The target is 8525_t:CDS:1 from Paraglomus, possibly a single domain of that protein.

Target sequence: MATITLITTANIPDDLISELSDIGKRRFCQQRSRVQVICTKSDHMMFNDDSARPSFVLYVNAINLDSLIKPEKQETVRMFTECLTNYPGFDQDRGYVLLGDPGQNNWGLSGDLIPDDRNVRQRDVRQNDDVVIR

Starting minibinder sequence: GERVLVRREALRRFRKAAYEYLEARKGSEISARSEAAVRAELRAIRRNQEPSGDHYVISAEVLRRAIAVLRRHLPPEVAAEVISLLRS

Backbone model:
């Protein structure tokens, strides 16, 4: 599960949106995981006292992102930075890439929390005094 | 198929320069057909490139085809400049 949010004053071409999704799938989606990409063009942004040149912030939130060791996090930041800077108006020194892991207990889908991947058998337990199937 | 190595920064500069030209000429000097052809090759590179340290591994055929499309659809001096970035 991952959600990627770009806020920028630069132009946002469709190819950039697709590439962000592809990176998210490659890095965070094992089988059935889904990637959401949200891109918002801002009319106004200041970065380091400069509001004339384009700038950005990229929020990358994924389940279990905090389990990555530092070299893996560095490669993740590098991949997203390269992705953005493939496109006009994006300079690597004009924005932040922020990595977050809300945790399964802070991530909702379909009105429920995300199940713990390490303990998925609890989803199959019948309620009340019913016999556990298998 | 044959695979080649390209520095990650070189491929990034190449793709960026191509996109910059397309955006600067949108609605002026480049036909919609030419723009679409170049964008299709940039997407093919994106889908084929695989990181390996400070390089990408990429199909030689995918890269050669992209170079040929740039030469066909961009002004010669622009194509030469953009293509030269692959060796930077």
């Amino acid at each position: 599960m991952a959600t990627i949010t770009l806020i920028t004053t630069a132009n946002i071409p469709d190819d950039l949106i697709s590439e962000l999704s592809d990176i998210g799938k490659r890095r965070f989606c094992q089988q059935r995981s889904r990637v959401q990409v949200i891109c918002t063009k801002s009319d106004h942004m200041m970065f380091n006292d400069d509001s004339a040149r384009p700038s950005f912030v990229l929020y990358v939130n994924a389940i279990n992102l905090d389990s990555l060791i530092k070299p893996e996090k560095q490669e993740t930041v590098r991949m997203f930075t390269e992705c953005l800077t493939n496109y006009p108006g994006f300079d690597q020194d004009r924005g932040y890439v922020l990595l977050g892991d809300p945790g399964q207990n802070n991530w909702g889908l379909s009105g429920d929390l995300i199940p713990d991947d390490r303990n998925v058998r609890q989803r199959d337990v019948r309620q009340n005094d019913d016999v556990v199937i298998r | 198929g044959e695979r080649v190595l390209v520095r990650r920064e070189a491929l990034r500069r190449f793709r960026k320069a191509a996109y910059e030209y397309l955006e600067a000429r949108k609605g002026s000097e480049i036909s919609a057909r030419s723009e679409a052809a170049v964008r299709a090759e940039l997407r093919a590179i994106r889908r084929n490139q695989e990181p390996s340290g400070d390089h990408y591994v990429i199909s030689a055929e995918v890269l050669r085809r992209a170079i040929a499309v740039l030469r066909r659809h961009l002004p010669p001096e622009v194509a030469a400049e953009v293509i030269s970035l692959l060796r930077s």

Every structure and binding effect described here is a computational prediction, not a measurement.

## Round 1: R46D

Next to the starting design, the R46D variant is predicted to bind the target far worse. In binder helix 2, R46 forms a salt bridge with target D22, lies against E19 and hydrogen-bonds to the D15 backbone. With aspartate, the binder has no reliable placement, plausibly because this acidic patch repels the new negative charge. The starting design stays.

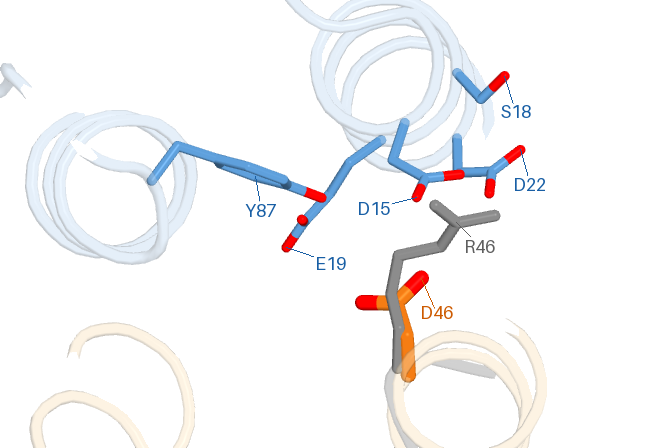
R46D overlaid on the earlier pose, with the old side chain gray, the new one orange and target D15, S18, E19, D22 and Y87 blue. In every panel, a dashed line is a polar contact in that particular model; a bond that most other predictions lack is treated as absent in the text.

## Round 2: E9L

Benchmarked against the starting design, the E9L variant ranks far lower for predicted binding and is dropped. E9, in binder helix 1, has no consistent target contact, yet leucine leaves the binding mode uncertain. The contacts do not explain the loss.

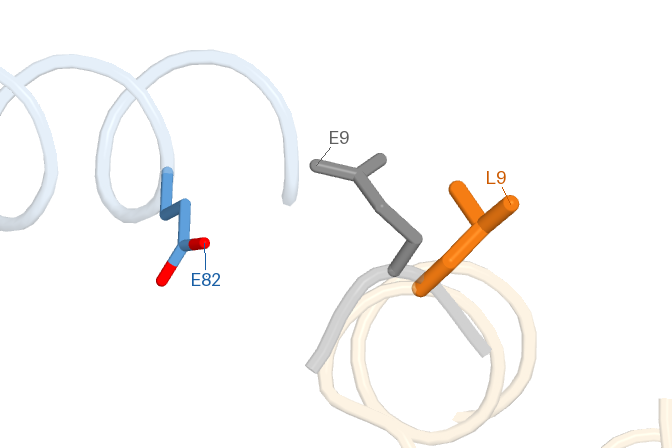
The E9L substitution, shown with target E82.

## Round 3: L11A/R12K

As far as modelled binding goes, L11A/R12K is strongly detrimental. In binder helix 1, L11 only grazes target N86, while R12 rests on E82, T85 and N86. The variant yields no dependable complex and is discarded. Alanine may weaken the helix's support, or lysine may cover less target surface than arginine, but the two effects cannot be separated.

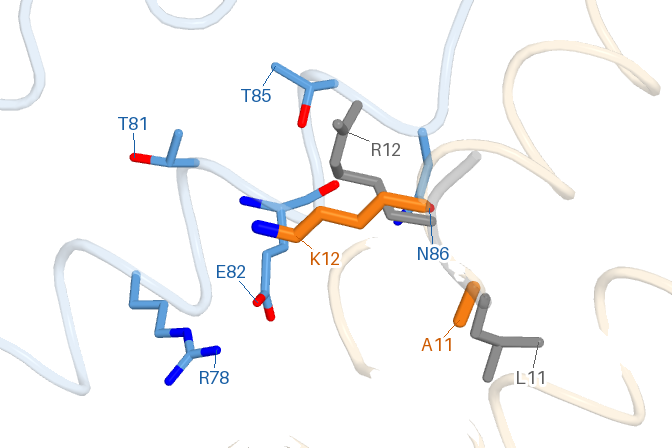
L11A/R12K overlaid on the earlier pose, with target R78, T81, E82, T85 and N86.

## Round 4: Y56K

Predicted affinity (Y56K): a steep decline from the starting design. Y56, on binder strand 3, hydrogen-bonds to target E82, whereas the lysine variant cannot be placed with confidence. Lysine could in principle pair with glutamate, so the rigid ring may matter for positioning that bond or supporting the fold. Tyrosine stays.

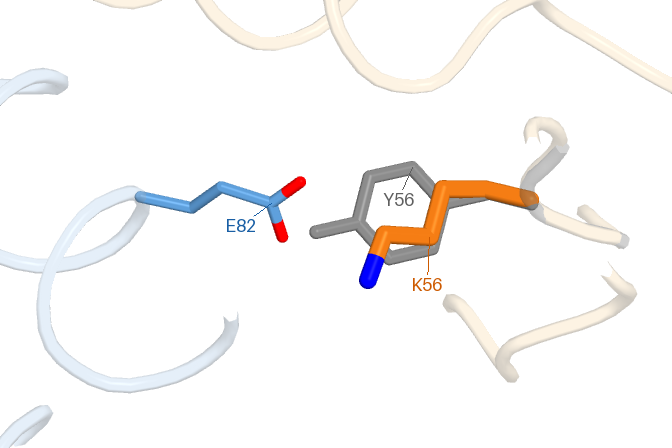
Y56K overlaid on the earlier pose, with target E82.

## Round 5: R25Q/R65E

In the R25Q/R65E variant, predicted recognition of the target is improved over the starting design. Binder positions 25 (helix 1) and 65 (helix 3) make no stable target contact before or after, so contacts do not account for the gain. An effect on overall charge or the fold is possible, and neither substitution can be credited alone. Both carry forward in the best design so far.

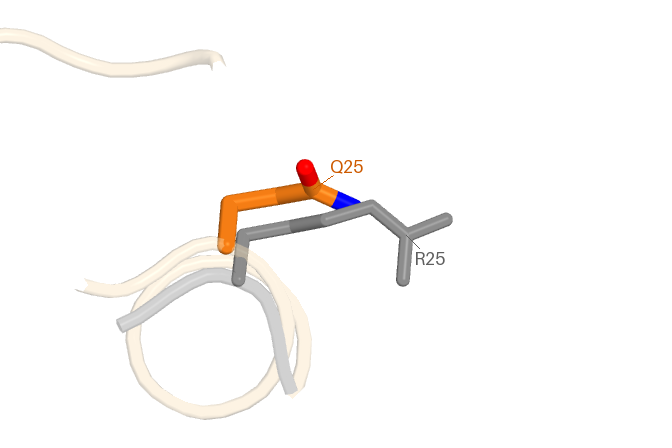
The R25Q substitution, with no target residue near enough to draw.

## Round 6: E20Y/Q49D

Once E20Y/Q49D is introduced, the modelled interaction weakens greatly relative to the best design so far. In binder helix 1, E20 touches target P88, and tyrosine extends this to N86 and Y87. Binder loop residue Q49 only brushes target R26, while aspartate makes a salt bridge and a backbone hydrogen bond with it.

The pose also shifts. Binder Y19 gains contact with target E19, and binder E23 with target P13, but binder R8 loses its packing against target E82, and binder R12 lets go of target T85. The local gains seem to cost more valuable contacts, though either substitution could be responsible. Neither is kept.

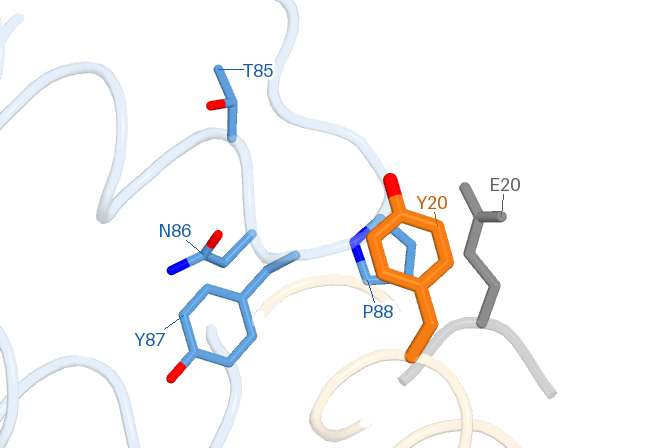
The E20Y substitution, with target T85, N86, Y87 and P88.

## Round 7: R43H

Next to the best design so far, the R43H variant is expected to bind far worse and is set aside. R43, in binder helix 2, lies against target D15 and forms a salt bridge with it. Histidine gives no trustworthy pose. Shorter and mostly neutral, it probably cannot maintain that pairing.

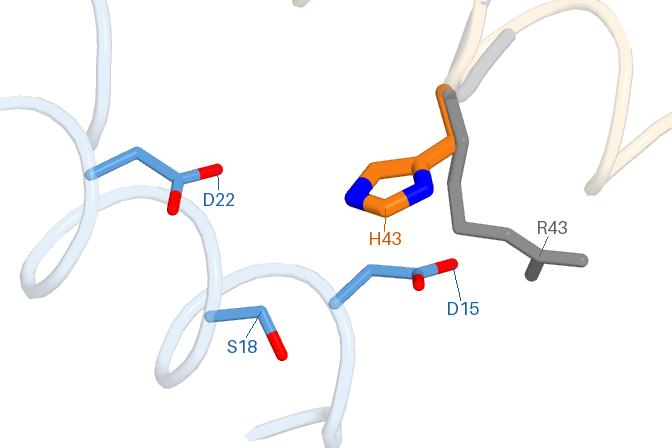
R43H overlaid on the earlier pose, with target D15, S18 and D22.

## Round 8: R46A

Benchmarked against the best design so far, the R46A variant ranks higher for predicted binding and is adopted. Alanine gives up arginine's contacts with target D15, S18 and D22, including the salt bridge, but still sits against target E19. Binder Y19 gains a hydrogen bond to target D15, so a small side chain may let its neighbors settle more favorably. Together with R46D, this suggests that positive charge is dispensable here while negative charge is harmful.

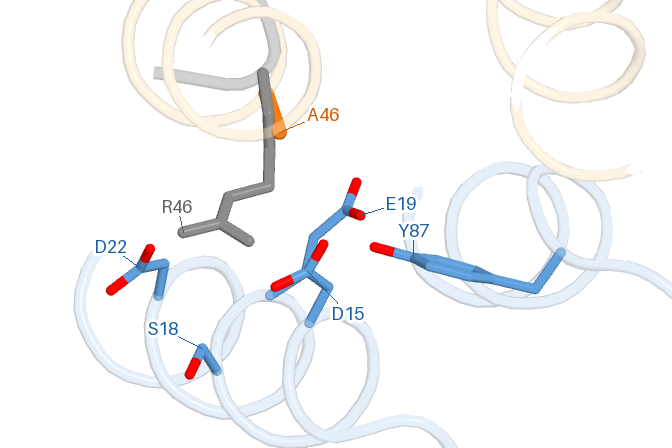
The R46A substitution, with target D15, S18, E19, D22 and Y87.

## Round 9: E20D/D54W

For computed binding, E20D/D54W is highly detrimental relative to the best design so far. Beforehand, binder E20 rests on target P88 and binder loop residue D54 forms a salt bridge with target R78. Afterward, no credible binding mode emerges. Aspartate shortens the reach at position 20 and tryptophan removes the charge at 54, and either could matter. The pair is dropped.

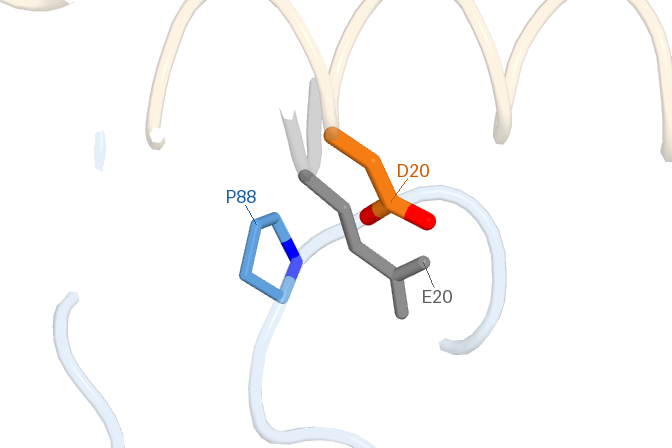
The E20D substitution, with target P88.

## Round 10: R43N

Predicted affinity (R43N): a large decline from the best design so far. Binder R43 both packs and pairs with target D15, and with asparagine the complex becomes uncertain. A short, neutral amide apparently cannot replace a long, charged side chain, so arginine remains.

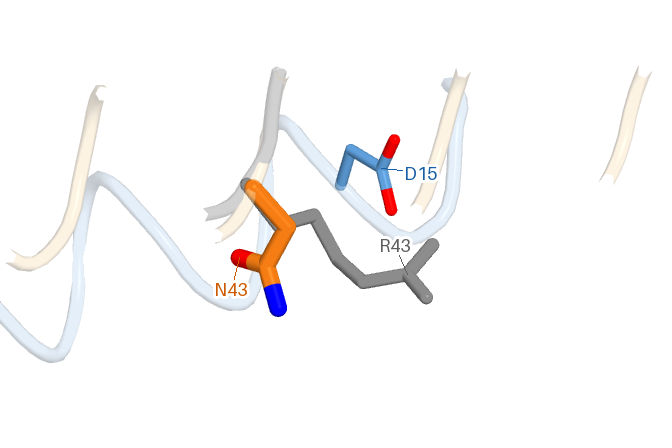
R43N overlaid on the earlier pose, with target D15.

## Round 11: Y19H

In the Y19H variant, modelled recognition of the target is much poorer than in the best design so far. Y19, in binder helix 1, lies against target Y87 and P88 and hydrogen-bonds to D15. The variant has no well-defined pose and is rejected. Histidine's smaller, more polar ring may be unable to combine that packing with the reach to D15.

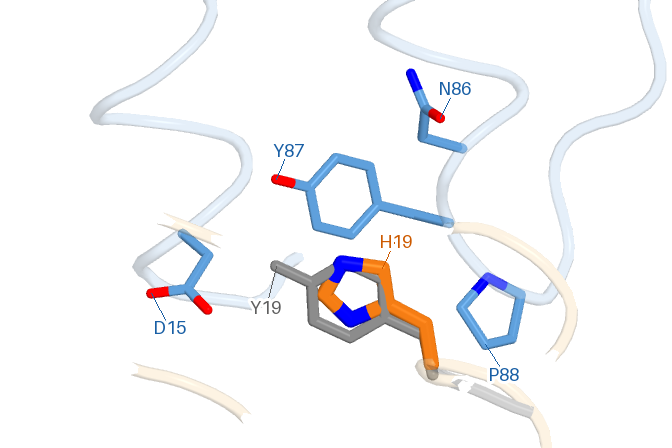
Y19H overlaid on the earlier pose, with target D15, N86, Y87 and P88.

## Round 12: R47Q

Once R47Q is introduced, the predicted interaction weakens. In the best design so far, R47 of binder helix 2 forms a salt bridge with target D22, the former partner of binder R46. Glutamine only skims target D22 and R26. The lost charge pair is the likely cause, and R47 is retained.

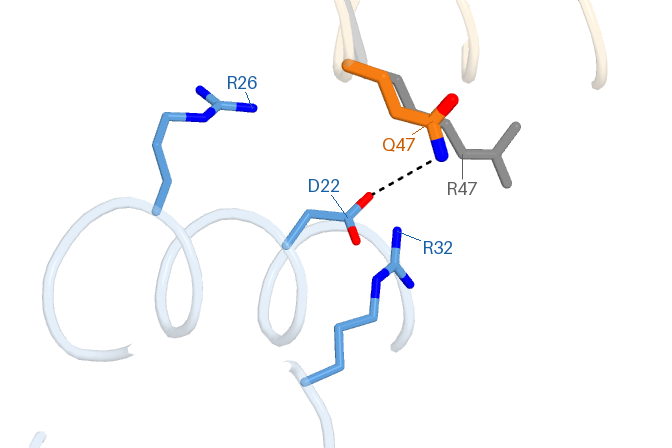
The R47Q substitution, with target D22, R26 and R32.

## Round 13: K16R

Next to the best design so far, the K16R variant is predicted to bind better and carries forward. K16, in binder helix 1, contacts target N86 and hydrogen-bonds to the F90 backbone. Arginine keeps these and adds hydrogen bonds to the target backbone at T85 and Y87, packing against Y87, and a salt bridge with D91. Its guanidinium group donates hydrogen bonds in several directions, which probably suits the carbonyls exposed where the target helix turns into a loop.

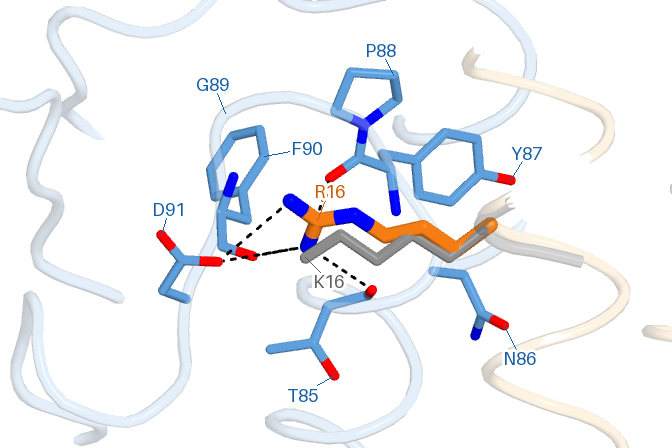
The K16R substitution, with target residues T85 through D91.

## Round 14: R16W

Benchmarked against the best design so far, the R16W variant ranks far lower for computed binding. Binder R16 engages the target backbone and D91, while tryptophan leaves the binder without a convincing placement. The site appears to need hydrogen-bond donors and positive charge more than bulk. R16 stays.

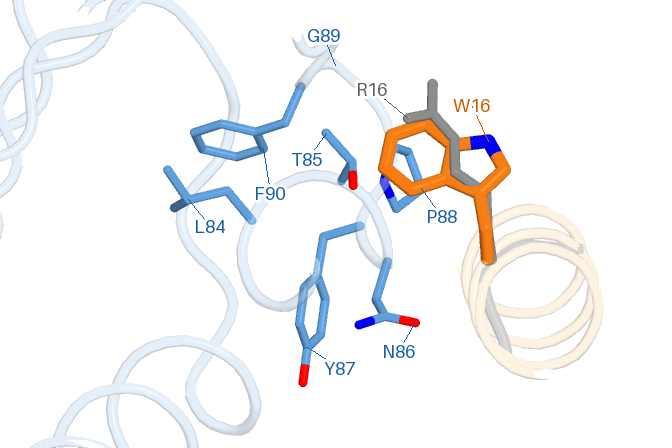
R16W overlaid on the earlier pose, with target residues L84 through F90.

## Round 15: R39H/P51F

As far as predicted binding goes, R39H/P51F is a major setback from the best design so far. In binder helix 2, histidine turns the salt bridge between R39 and target D15 into a hydrogen bond. On binder strand 2, phenylalanine meets target M79, as P51 does. Elsewhere, binder Q49 gains a backbone hydrogen bond to target R26, and binder R16 loses its bond to the target Y87 backbone. Lost charge or added bulk could be responsible, and neither substitution is kept.

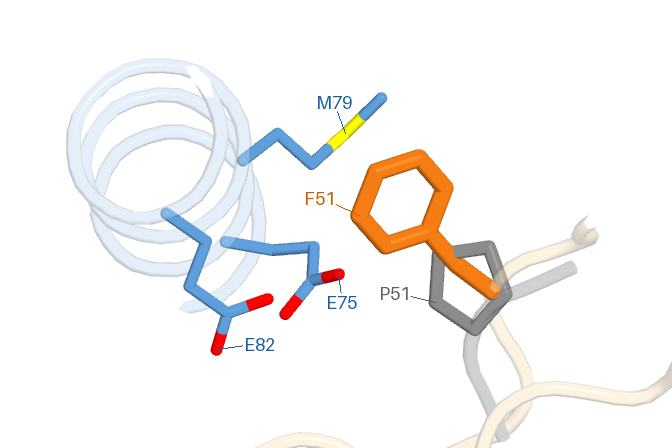
The P51F substitution, with target E75, M79 and E82.

## Round 16: R43Y

Predicted affinity (R43Y): a sharp fall from the best design so far. Tyrosine cannot reproduce binder R43's salt bridge with target D15, and the variant, lacking a reliable pose, is discarded. Histidine, asparagine and tyrosine differ in size yet fare alike, which points to a need for arginine's charge and reach.

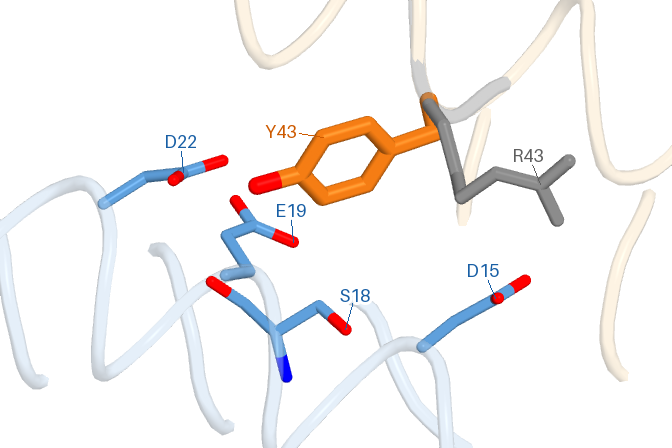
R43Y overlaid on the earlier pose, with target D15, S18, E19 and D22.

## Round 17: Q49E

In the Q49E variant, computed recognition of the target is poorer than in the best design so far. Binder Q49 now makes glancing contact with target E19, and glutamate puts a like charge beside it. Binder R12 and R16 also lose hydrogen bonds to the target backbone at T85 and Y87, respectively. Repulsion may be unsettling the wider interface, and glutamine stays.

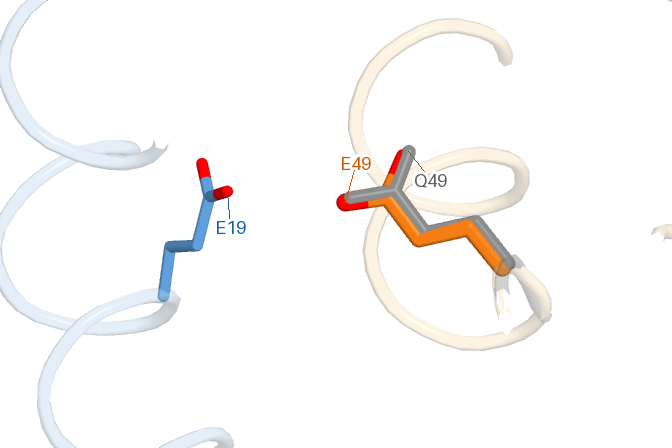
The Q49E substitution, with target E19.

## Round 18: P51K

Once P51K is introduced into the best design so far, the modelled interaction weakens severely. Binder P51 rests on target M79, whereas lysine lies against the positively charged target R78. Binder R8 also loses its salt bridge with target E75 and its packing against R78 and E82. Repulsion and the loss of proline's rigidity may both contribute. The substitution is dropped.

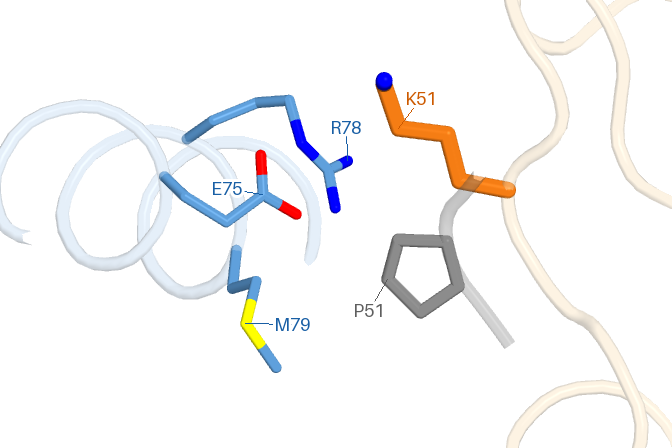
The P51K substitution, with target E75, R78 and M79.

## Final design

The best design overall comes from round 13 and carries K16R/R25Q/R46A/R65E. It is predicted to bind far better than the starting design, and its interface is modelled with confidence.

Final sequence: GERVLVRREALRRFRRAAYEYLEAQKGSEISARSEAAVRAELRAIARNQEPSGDHYVISAEVLREAIAVLRRHLPPEVAAEVISLLRS

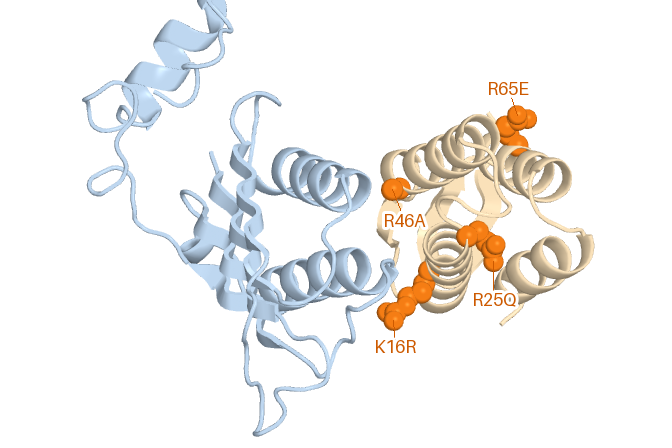
The final complex, with the target pale blue, the binder pale orange and the side chains that differ from the start as orange spheres.

## What this target wants

The predictions favor arginines facing the target's acidic residues: binder R43 at target D15, R47 at D22 (seen in round 12, though not among the final contacts), and R16 at D91 and the nearby backbone, where it outperforms lysine. They also favor tyrosine at binder position 19, against target Y87 and P88, and at 56, beside target E82. Binder position 46 does best with a small, neutral alanine, and proline at 51 suits target M79. Glutamine at 25 and glutamate at 65 are favored as a pair, without steady target contact.

Binder R8, R12, R15, E20, E23, R39, G53 and D54 complete the modelled interface, but none is tested alone.

The predictions disfavor acidic side chains at binder positions 46 and 49 near target E19, lysine at 51 or 56, tryptophan at 16, histidine at 19, and neutral replacements at 43 and 47. Leucine at 9 is also disfavored, so a position without target contacts is not necessarily free to change.